# Side-chain swaps in a minibinder against a Limnohabitans prolyl isomerase

The target is a peptidyl-prolyl cis-trans isomerase from an unclassified Limnohabitans, possibly one domain of the full protein.

Target sequence: MKLTVTNTSGTSTFYTQTISVPEPQVTLVTTLGTVVMELNPTAAPITVKNFLSYVNQSPSFYKDTLFHRVISGFMAQGGGFTTGMTQKSGLSSAITLESQNGLLNVRASVAMARTSVADSATSQFFVNLVDNAFLNYASANSPGYAVFGKVVSGMDVIDLMATQPTQTVGSNQNVPVTDITITSATQTQ

The site combines hydrophobic residues (I71, F74, F126, F134, L135, Y145) with two arginines, R69 and R114, and polar groups such as N132, Q173 and N174. The starting minibinder met it with its second and third helices and its C-terminal tail.

Starting binder: MSVKEEARALMQEVKAGKGNPDDLLKRFVKIYRKFEKDLKNDPFFKQVYKIFVKFLEKNFLFFS

Predicted structure:
Amino acid sequence: MKLTVTNTSGTSTFYTQTISVPEPQVTLVTTLGTVVMELNPTAAPITVKNFLSYVNQSPSFYKDTLFHRVISGFMAQGGGFTTGMTQKSGLSSAITLESQNGLLNVRASVAMARTSVADSATSQFFVNLVDNAFLNYASANSPGYAVFGKVVSGMDVIDLMATQPTQTVGSNQNVPVTDITITSATQTQ
Amino acid sequence: MSVKEEARALMQEVKAGKGNPDDLLKRFVKIYRKFEKDLKNDPFFKQVYKIFVKFLEKNFLFFS
């Protein structure tokens, strides 16, 4: 933004100010504490748009979903199941895989879960508990997982999830015995 | 058991089509931390890594 100031003698000066747009942030309130994620729409525009489209429903799609799959020393995954391992309905179409965006699956990074089909991510996401280089893009036959953000507050809450007892529920392993529930999900920046 | 013995056992289970994918993944992650620095220089660990990454892409990371 340019502001020009001219005095009564006709002498002018101007000021320039750079306006930066802050990166989007999402606050997840969970039964174990609050987690804040910062998203990267420059690196992962399709993925961030998709994630925010779930967050910003009324009520949020993520409300009452679980961190339903937690593997100590690996990752914590959520956003697809409600209590009793009921898959939440109302998914939007799957998105293109953005795993070649320069963001790596390092500790505290947030990535989309998917099936063996590269372009199959919908609502489920995971937080890397450690650096997981084998989840990065390697080739078309090993296309990896799309990082789209990072935890900027509450990584201790994610670490606490990894200490919780887990069980098998039907065919689902590594399900926390006591539900870890997202009680609200809000875009807070 | 040595890291190589553990990795060999894991590869045999993957080849045999045995075990639950999440259990195999959990075991791989545990031994991966022990050998990841050797990947450049050890053909055996390169082979273990390649087999398991291929297994992951066929067996999905999450259940549907």
């Amino acid at each position: 933004m340019k502001l020009t100031v001219t005095n009564t003698s006709g002498t002018s000066t101007f000021y320039t100010q750079t306006i930066s747009v802050p990166e989007p942030q999402v606050t997840l309130v969970t039964t174990l504490g609050t987690v804040v994620m910062e998203l990267n729409p420059t690196a992962a525009p399709i993925t961030v748009k998709n994630f925010l489209s779930y967050v910003n429903q009324s009520p949020s799609f993520y409300k009452d979903t679980l961190f339903h799959r937690v593997i100590s020393g690996f990752m914590a995954q959520g956003g697809g199941f409600t209590t009793g391992m009921t898959q939440k309905s109302g998914l939007s179409s799957a998105i293109t895989l953005e795993s070649q965006n320069g963001l790596l699956n390092v500790r505290a990074s947030v990535a989309m879960a998917r099936t063996s089909v590269a372009d199959s991510a919908t609502s489920q996401f995971f937080v890397n508990l450690v650096d997981n280089a084998f989840l990065n893009y390697a080739s078309a036959n090993s296309p990896g997982y799309a990082v789209f953000g990072k935890v900027v507050s509450g990584m201790d809450v994610i670490d606490l999830m990894a200490t919780q007892p887990t069980q098998t529920v039907g065919s689902n392993q590594n399900v926390p015995v006591t539900d870890i529930t997202i009680t609200s999900a809000t875009q807070t920046q | 058991m040595s890291v190589k013995e553990e990795a060999r056992a894991l590869m045999q289970e993957v080849k045999a089509g045995k075990g639950n994918p999440d259990d195999l993944l959990k075991r791989f992650v545990k031994i991966y931390r022990k050998f990841e620095k050797d990947l450049k220089n050890d053909p055996f660990f390169k082979q273990v890594y390649k087999i398991f990454v291929k297994f992951l892409e066929k067996n999905f990371l999450f259940f549907s």

Below, residues numbered up to 64 are the binder's, and higher numbers are the target's. All structures and binding outcomes were computed, not measured. Each design was made from the current lead, initially the starting binder, and compared with it.

## Y49E

Y49, on helix 3, rested against the target's F134. The Y49E variant was predicted to bring neither gain nor loss, and was not kept. Glutamate still touched F134, so the ring seemed dispensable in this setting.

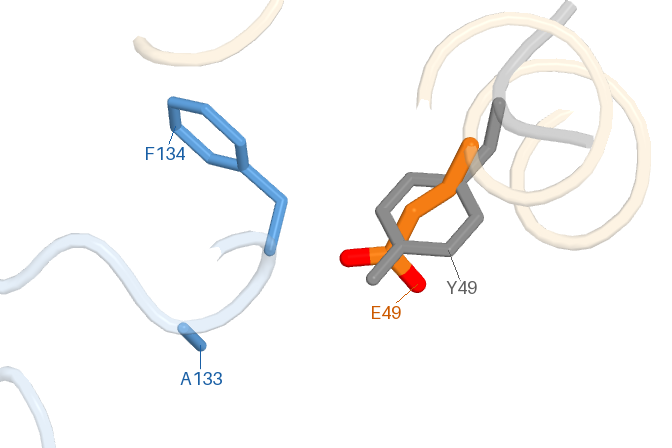
Y49E beside the target's A133 and F134, with the old side chain gray, the new one orange and target residues blue. Dashes in these pictures mark polar contacts in a single prediction; the text goes by what most predictions agree on, which may be fewer bonds.

## F63L

F63, in the tail, only grazed R69, F81, S171 and N172. With leucine there, predicted recognition of the target was essentially unaltered, and the lead stood. L63 settled against N172, while the N20–Q173 and F62–Q124 contacts lapsed. Such a loosely placed ring probably had little to lose.

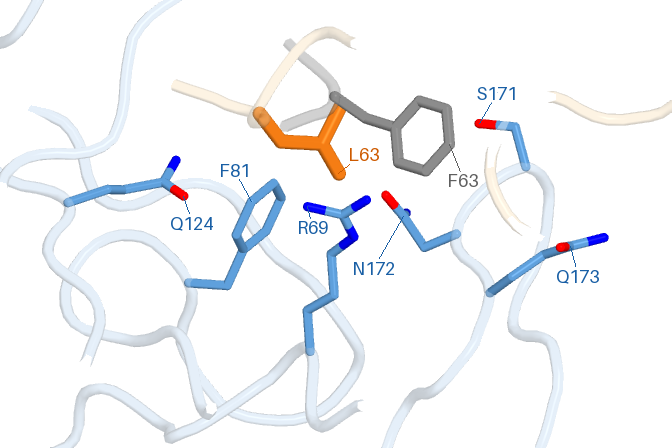
F63L with the target's R69, F81, Q124 and S171 to Q173.

## E57R

E57, on helix 3, formed a salt bridge with R114 and lay against S142 and P143. When E57R was introduced, the modelled complex was weaker, and the swap was dropped. No reliable pose emerged, but the reversal would put a positive charge beside R114, probably turning attraction into repulsion.

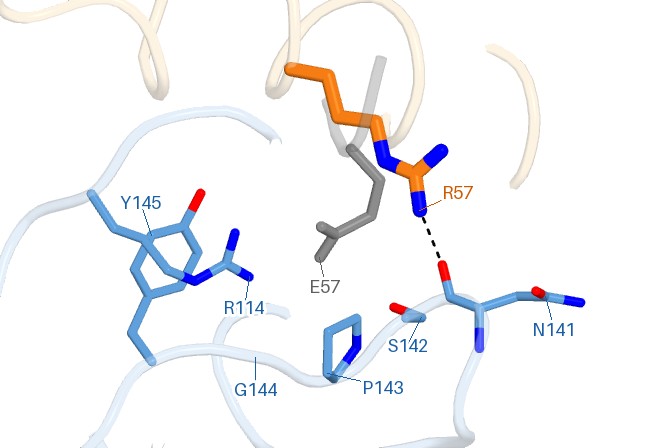
E57R with the target's R114 and N141 to Y145.

## R33K

R33, on helix 2, hydrogen-bonded to N132 and the backbone of D131. Predicted binding by the R33K variant trailed that of the current lead, and its placement was uncertain. Lysine preserves the charge, so arginine's longer reach and branched set of hydrogen-bond donors probably mattered. R33 stayed.

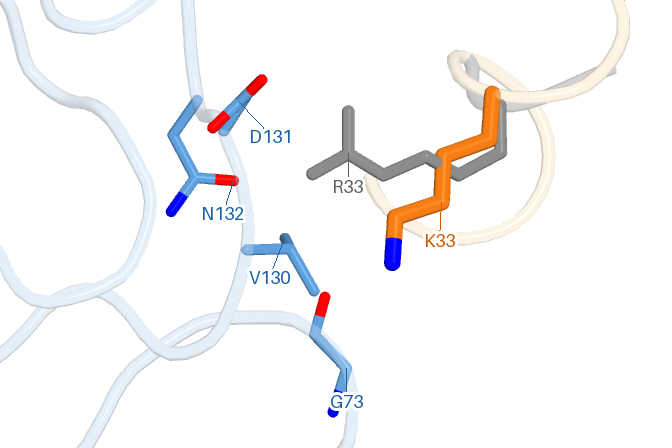
R33K laid onto the earlier design's pose, with the target's G73, V130, D131 and N132.

## D22M and F62L

D22, on helix 2, made a salt bridge with R69 and a hydrogen bond to N174; F62, in the tail, lay against A113, R114, T115 and Q124. The double variant was predicted to bind worse and was discarded. It had no dependable pose. Leucine may have filled the F62 site poorly, but the two swaps could not be judged separately.

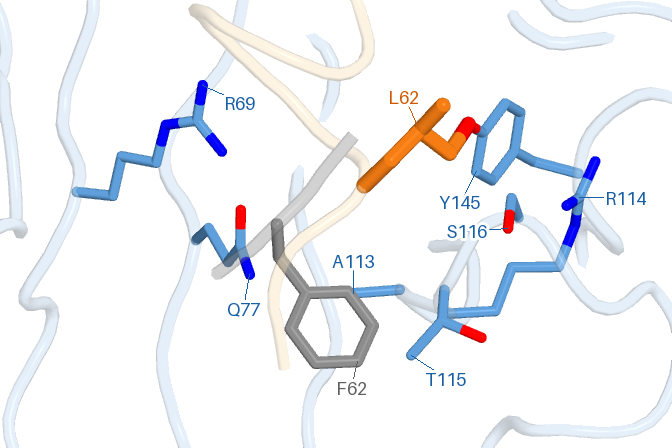
F62L with the target's R69, Q77, A113 to S116 and Y145.

## D22Y and L56M

This design replaced D22, the partner of R69 and N174, along with L56, which touched F134 from helix 3. With both swaps made, predicted recognition deteriorated sharply, and neither was kept. The binder could not be placed with confidence. A bulky tyrosine might have crowded the surface near R69, though methionine's share of the loss was unknown.

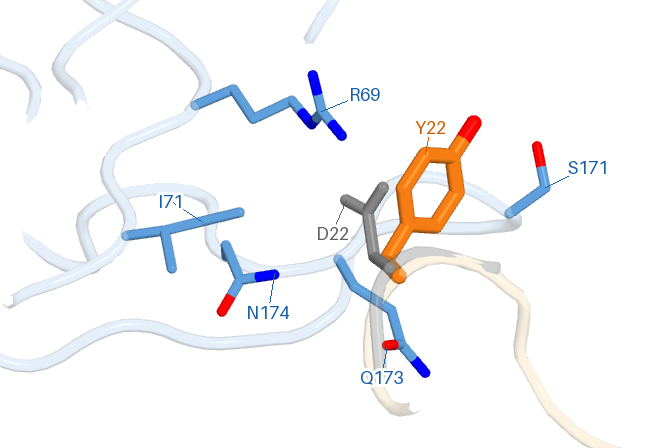
D22Y laid onto the earlier design's pose, with the target's R69, I71, S171, Q173 and N174.

## F63W

Here a larger ring replaced F63, which brushed R69, F81, S171 and N172. The modelled complex was about as tight as before, so the lead was unchanged. Tryptophan merely skimmed Q124, apparently finding no pocket for its extra bulk. Elsewhere, R33 gained a hydrogen bond to the G73 backbone.

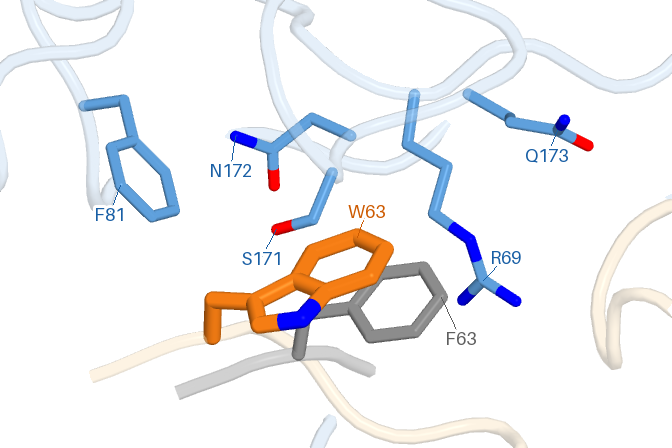
F63W with the target's R69, F81 and S171 to Q173.

## L56Q

This swap put a polar amide in place of L56, which leaned on F134. Predicted binding resembled that of the current lead, which was retained. Q56 instead lay against Y145 and hydrogen-bonded to it, perhaps offsetting the lost hydrophobic contact.

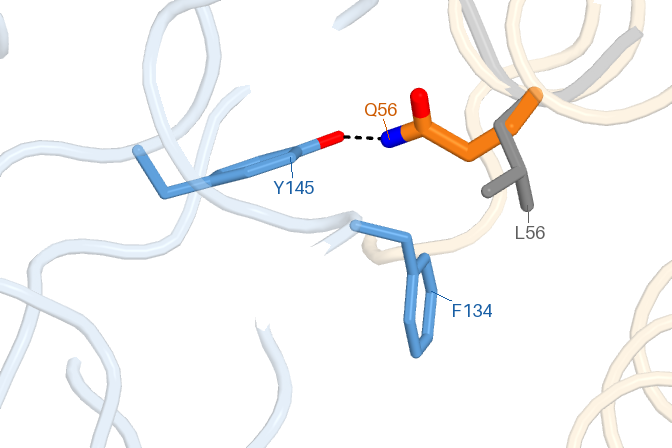
L56Q with the target's F134 and Y145.

## N20Q and L56W

N20, in the loop before helix 2, touched Q173, and L56 touched F134. The paired variant was predicted to be neither better nor worse, and was set aside. Q20 still met Q173, while W56 spread across F74, F134, L135 and Y145, hydrogen-bonding to the last. The contacts did not explain why this broader packing brought no gain.

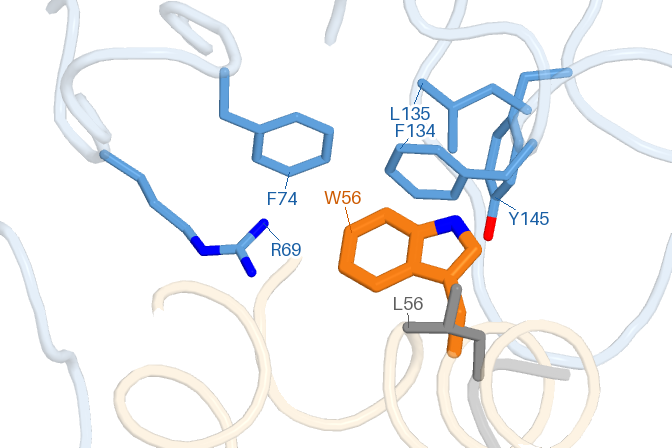
L56W with the target's R69, F74, F134, L135 and Y145.

## D23S and Y49H

D23, on helix 2, scarcely reached Q173, while Y49 sat against F134. With these swaps, predicted recognition deteriorated, and both were dropped. There was no trustworthy pose to explain the loss. Position 49 had tolerated glutamate, but that could not establish whether serine, histidine or their combination was responsible.

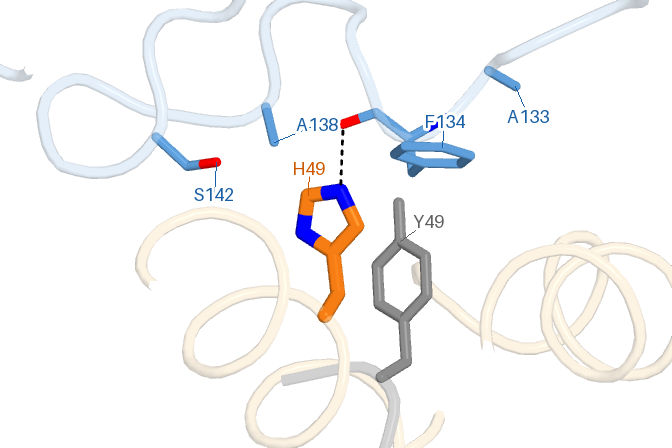
Y49H with the target's A133, F134, A138 and S142.

## L25S and E57K

L25, on helix 2, packed against F74, and E57 paired with R114. When both swaps were introduced, the modelled complex was far weaker, and the lead stayed. No convincing pose was found. Lysine probably repeated the charge conflict suggested by E57R, and serine would leave F74 less covered, although its effect was not isolated.

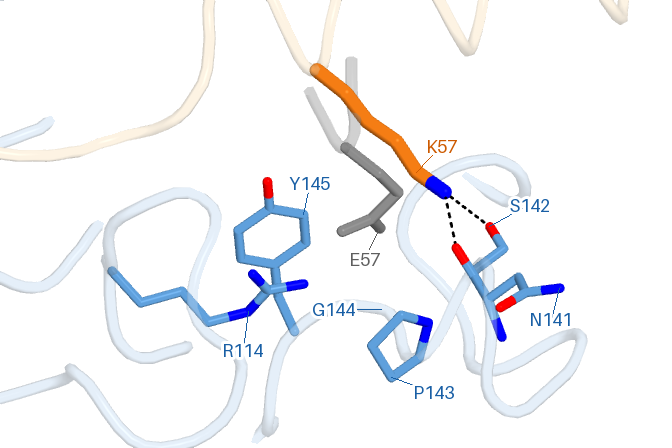
E57K with the target's R114 and N141 to Y145.

## F60G

F60, at the start of the tail, lay against T115 and S116. Predicted binding by the F60G variant surpassed that of the current lead, and it became the new lead. Glycine hardly touched the target, but its neighbours shifted: F62 gave up Q124 while gaining Y145 and a backbone hydrogen bond to Q77, and F63 reached R114. Less bulk and more backbone freedom probably let the tail settle better.

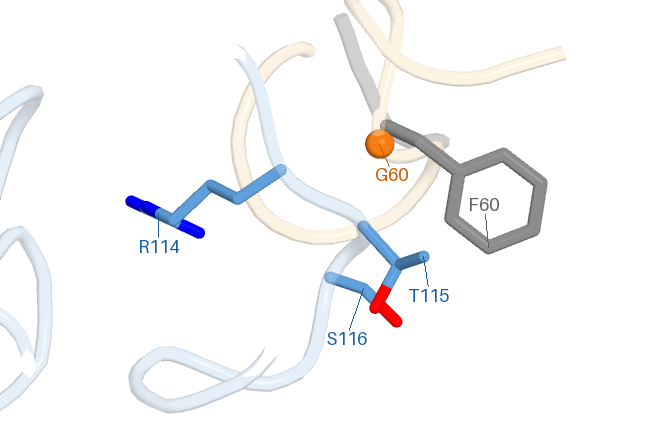
F60G with the target's R114, T115 and S116.

## D22M and L56I

In the F60G lead, D22 bonded to R69 and N174 and touched Q173, while L56 rested on F134. This variant was predicted to bind far better and took over as lead.

M22 exchanged the polar bonds for packing against R69, I71 and Q173, and I56 contacted F134, L135 and Y145. D23 gained a hydrogen bond to Q173, Y49 gained one to the A133 backbone, and F52 reached F134, though the F28–F134, F62–Q77 and S64–N172 contacts disappeared.

Better hydrophobic fit may have outweighed the lost salt bridge, but neither swap could be credited alone. The earlier loss with D22M may therefore have reflected F62L or the different background.

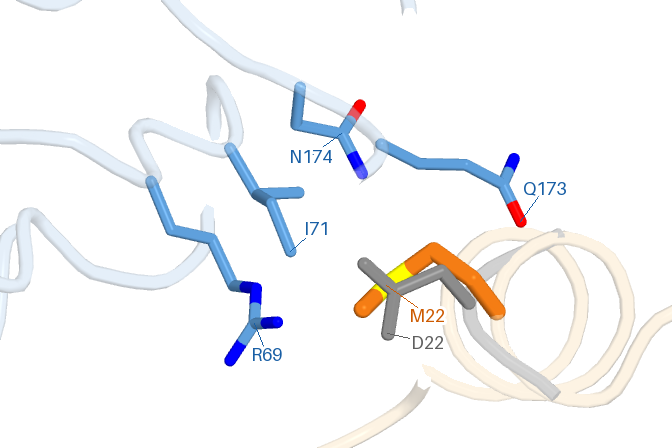
D22M with the target's R69, I71, Q173 and N174.

## M22Q and F63L

M22 now packed against R69, I71 and Q173, and the backbone of F63 hydrogen-bonded to R69. With both replaced, predicted recognition deteriorated, so the lead was kept. Q22 hydrogen-bonded to R69 and still touched Q173, but lost I71. L63 moved to R114, T115 and Q124 without the backbone bond, and D23 released Q173. F63L had been neutral before, which cast suspicion on M22Q, but the tail had since shifted, so either could have contributed.

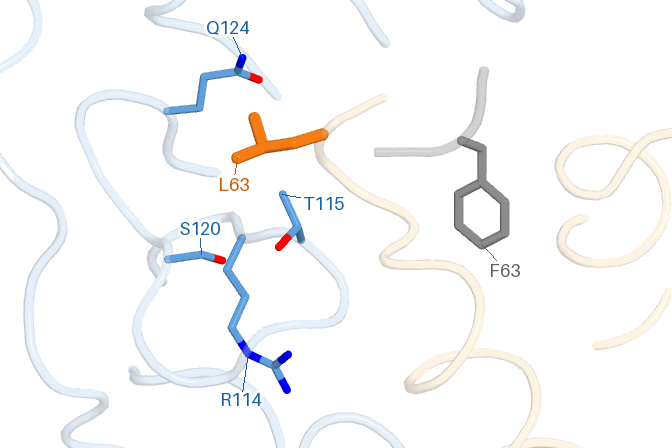
F63L with the old binder laid onto the new pose, beside the target's R114, T115, S120 and Q124.

## Y49E

In the current lead, Y49 both touched F134 and hydrogen-bonded to the A133 backbone. When Y49E was introduced here, the modelled complex was weaker, and tyrosine stayed. Glutamate kept F134 but lost the hydrogen bond; the F52–F134, I56–L135 and R33–G73 contacts also went, although F28 and F62 gained others. The once-neutral swap probably cost more because tyrosine had acquired a second role.

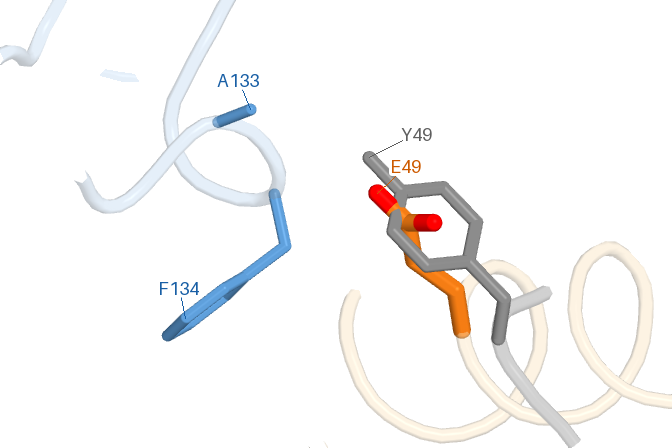
Y49E with the target's A133 and F134.

## What this target wants from a binder

The best design carried D22M, L56I and F60G. It had a confidently modelled interface and was predicted to bind far better than the start.

Final binder: MSVKEEARALMQEVKAGKGNPMDLLKRFVKIYRKFEKDLKNDPFFKQVYKIFVKFIEKNGLFFS

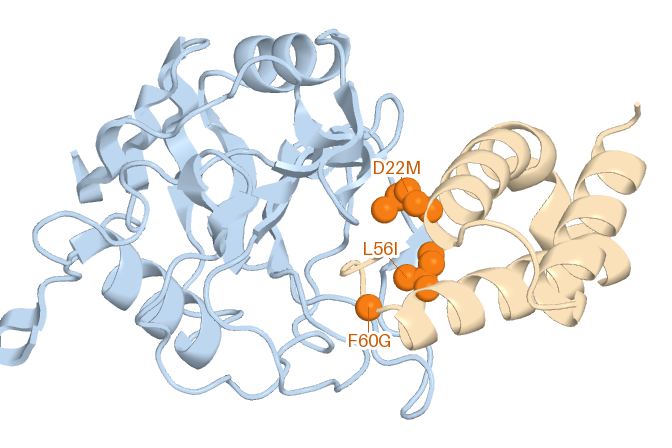
The final complex, with the target pale blue, the binder pale orange and side chains that differ from the start as orange spheres.

The predictions favored hydrophobic cover around F74 and F134. L25, V29 and L61 met F74, while Y32, Y49, F52, V53 and I56 surrounded F134, and F62 lay along A113 to T115. Several of these positions were never varied, so their importance rested on contacts alone. Methionine at 22, against I71, and isoleucine at 56 were favored as a pair.

Among polar contacts, the predictions favored glutamate at 57 opposite R114, arginine at 33 for the G73 and D131 backbones and N132, and tyrosine at 49 once it could bond to A133. In the tail they preferred glycine at 60, with the backbones of L61 and F63 bonding to R69.

They argued against a positive charge at 57, lysine at 33 and, in the final setting, glutamate at 49. Tyrosine or glutamine at 22, serine at 23 or 25, histidine at 49, methionine at 56 and leucine at 62 appeared only in losing pairs, so they remained suspect rather than individually excluded. Designs with tryptophan at 56 or 63 showed no predicted benefit from the added bulk.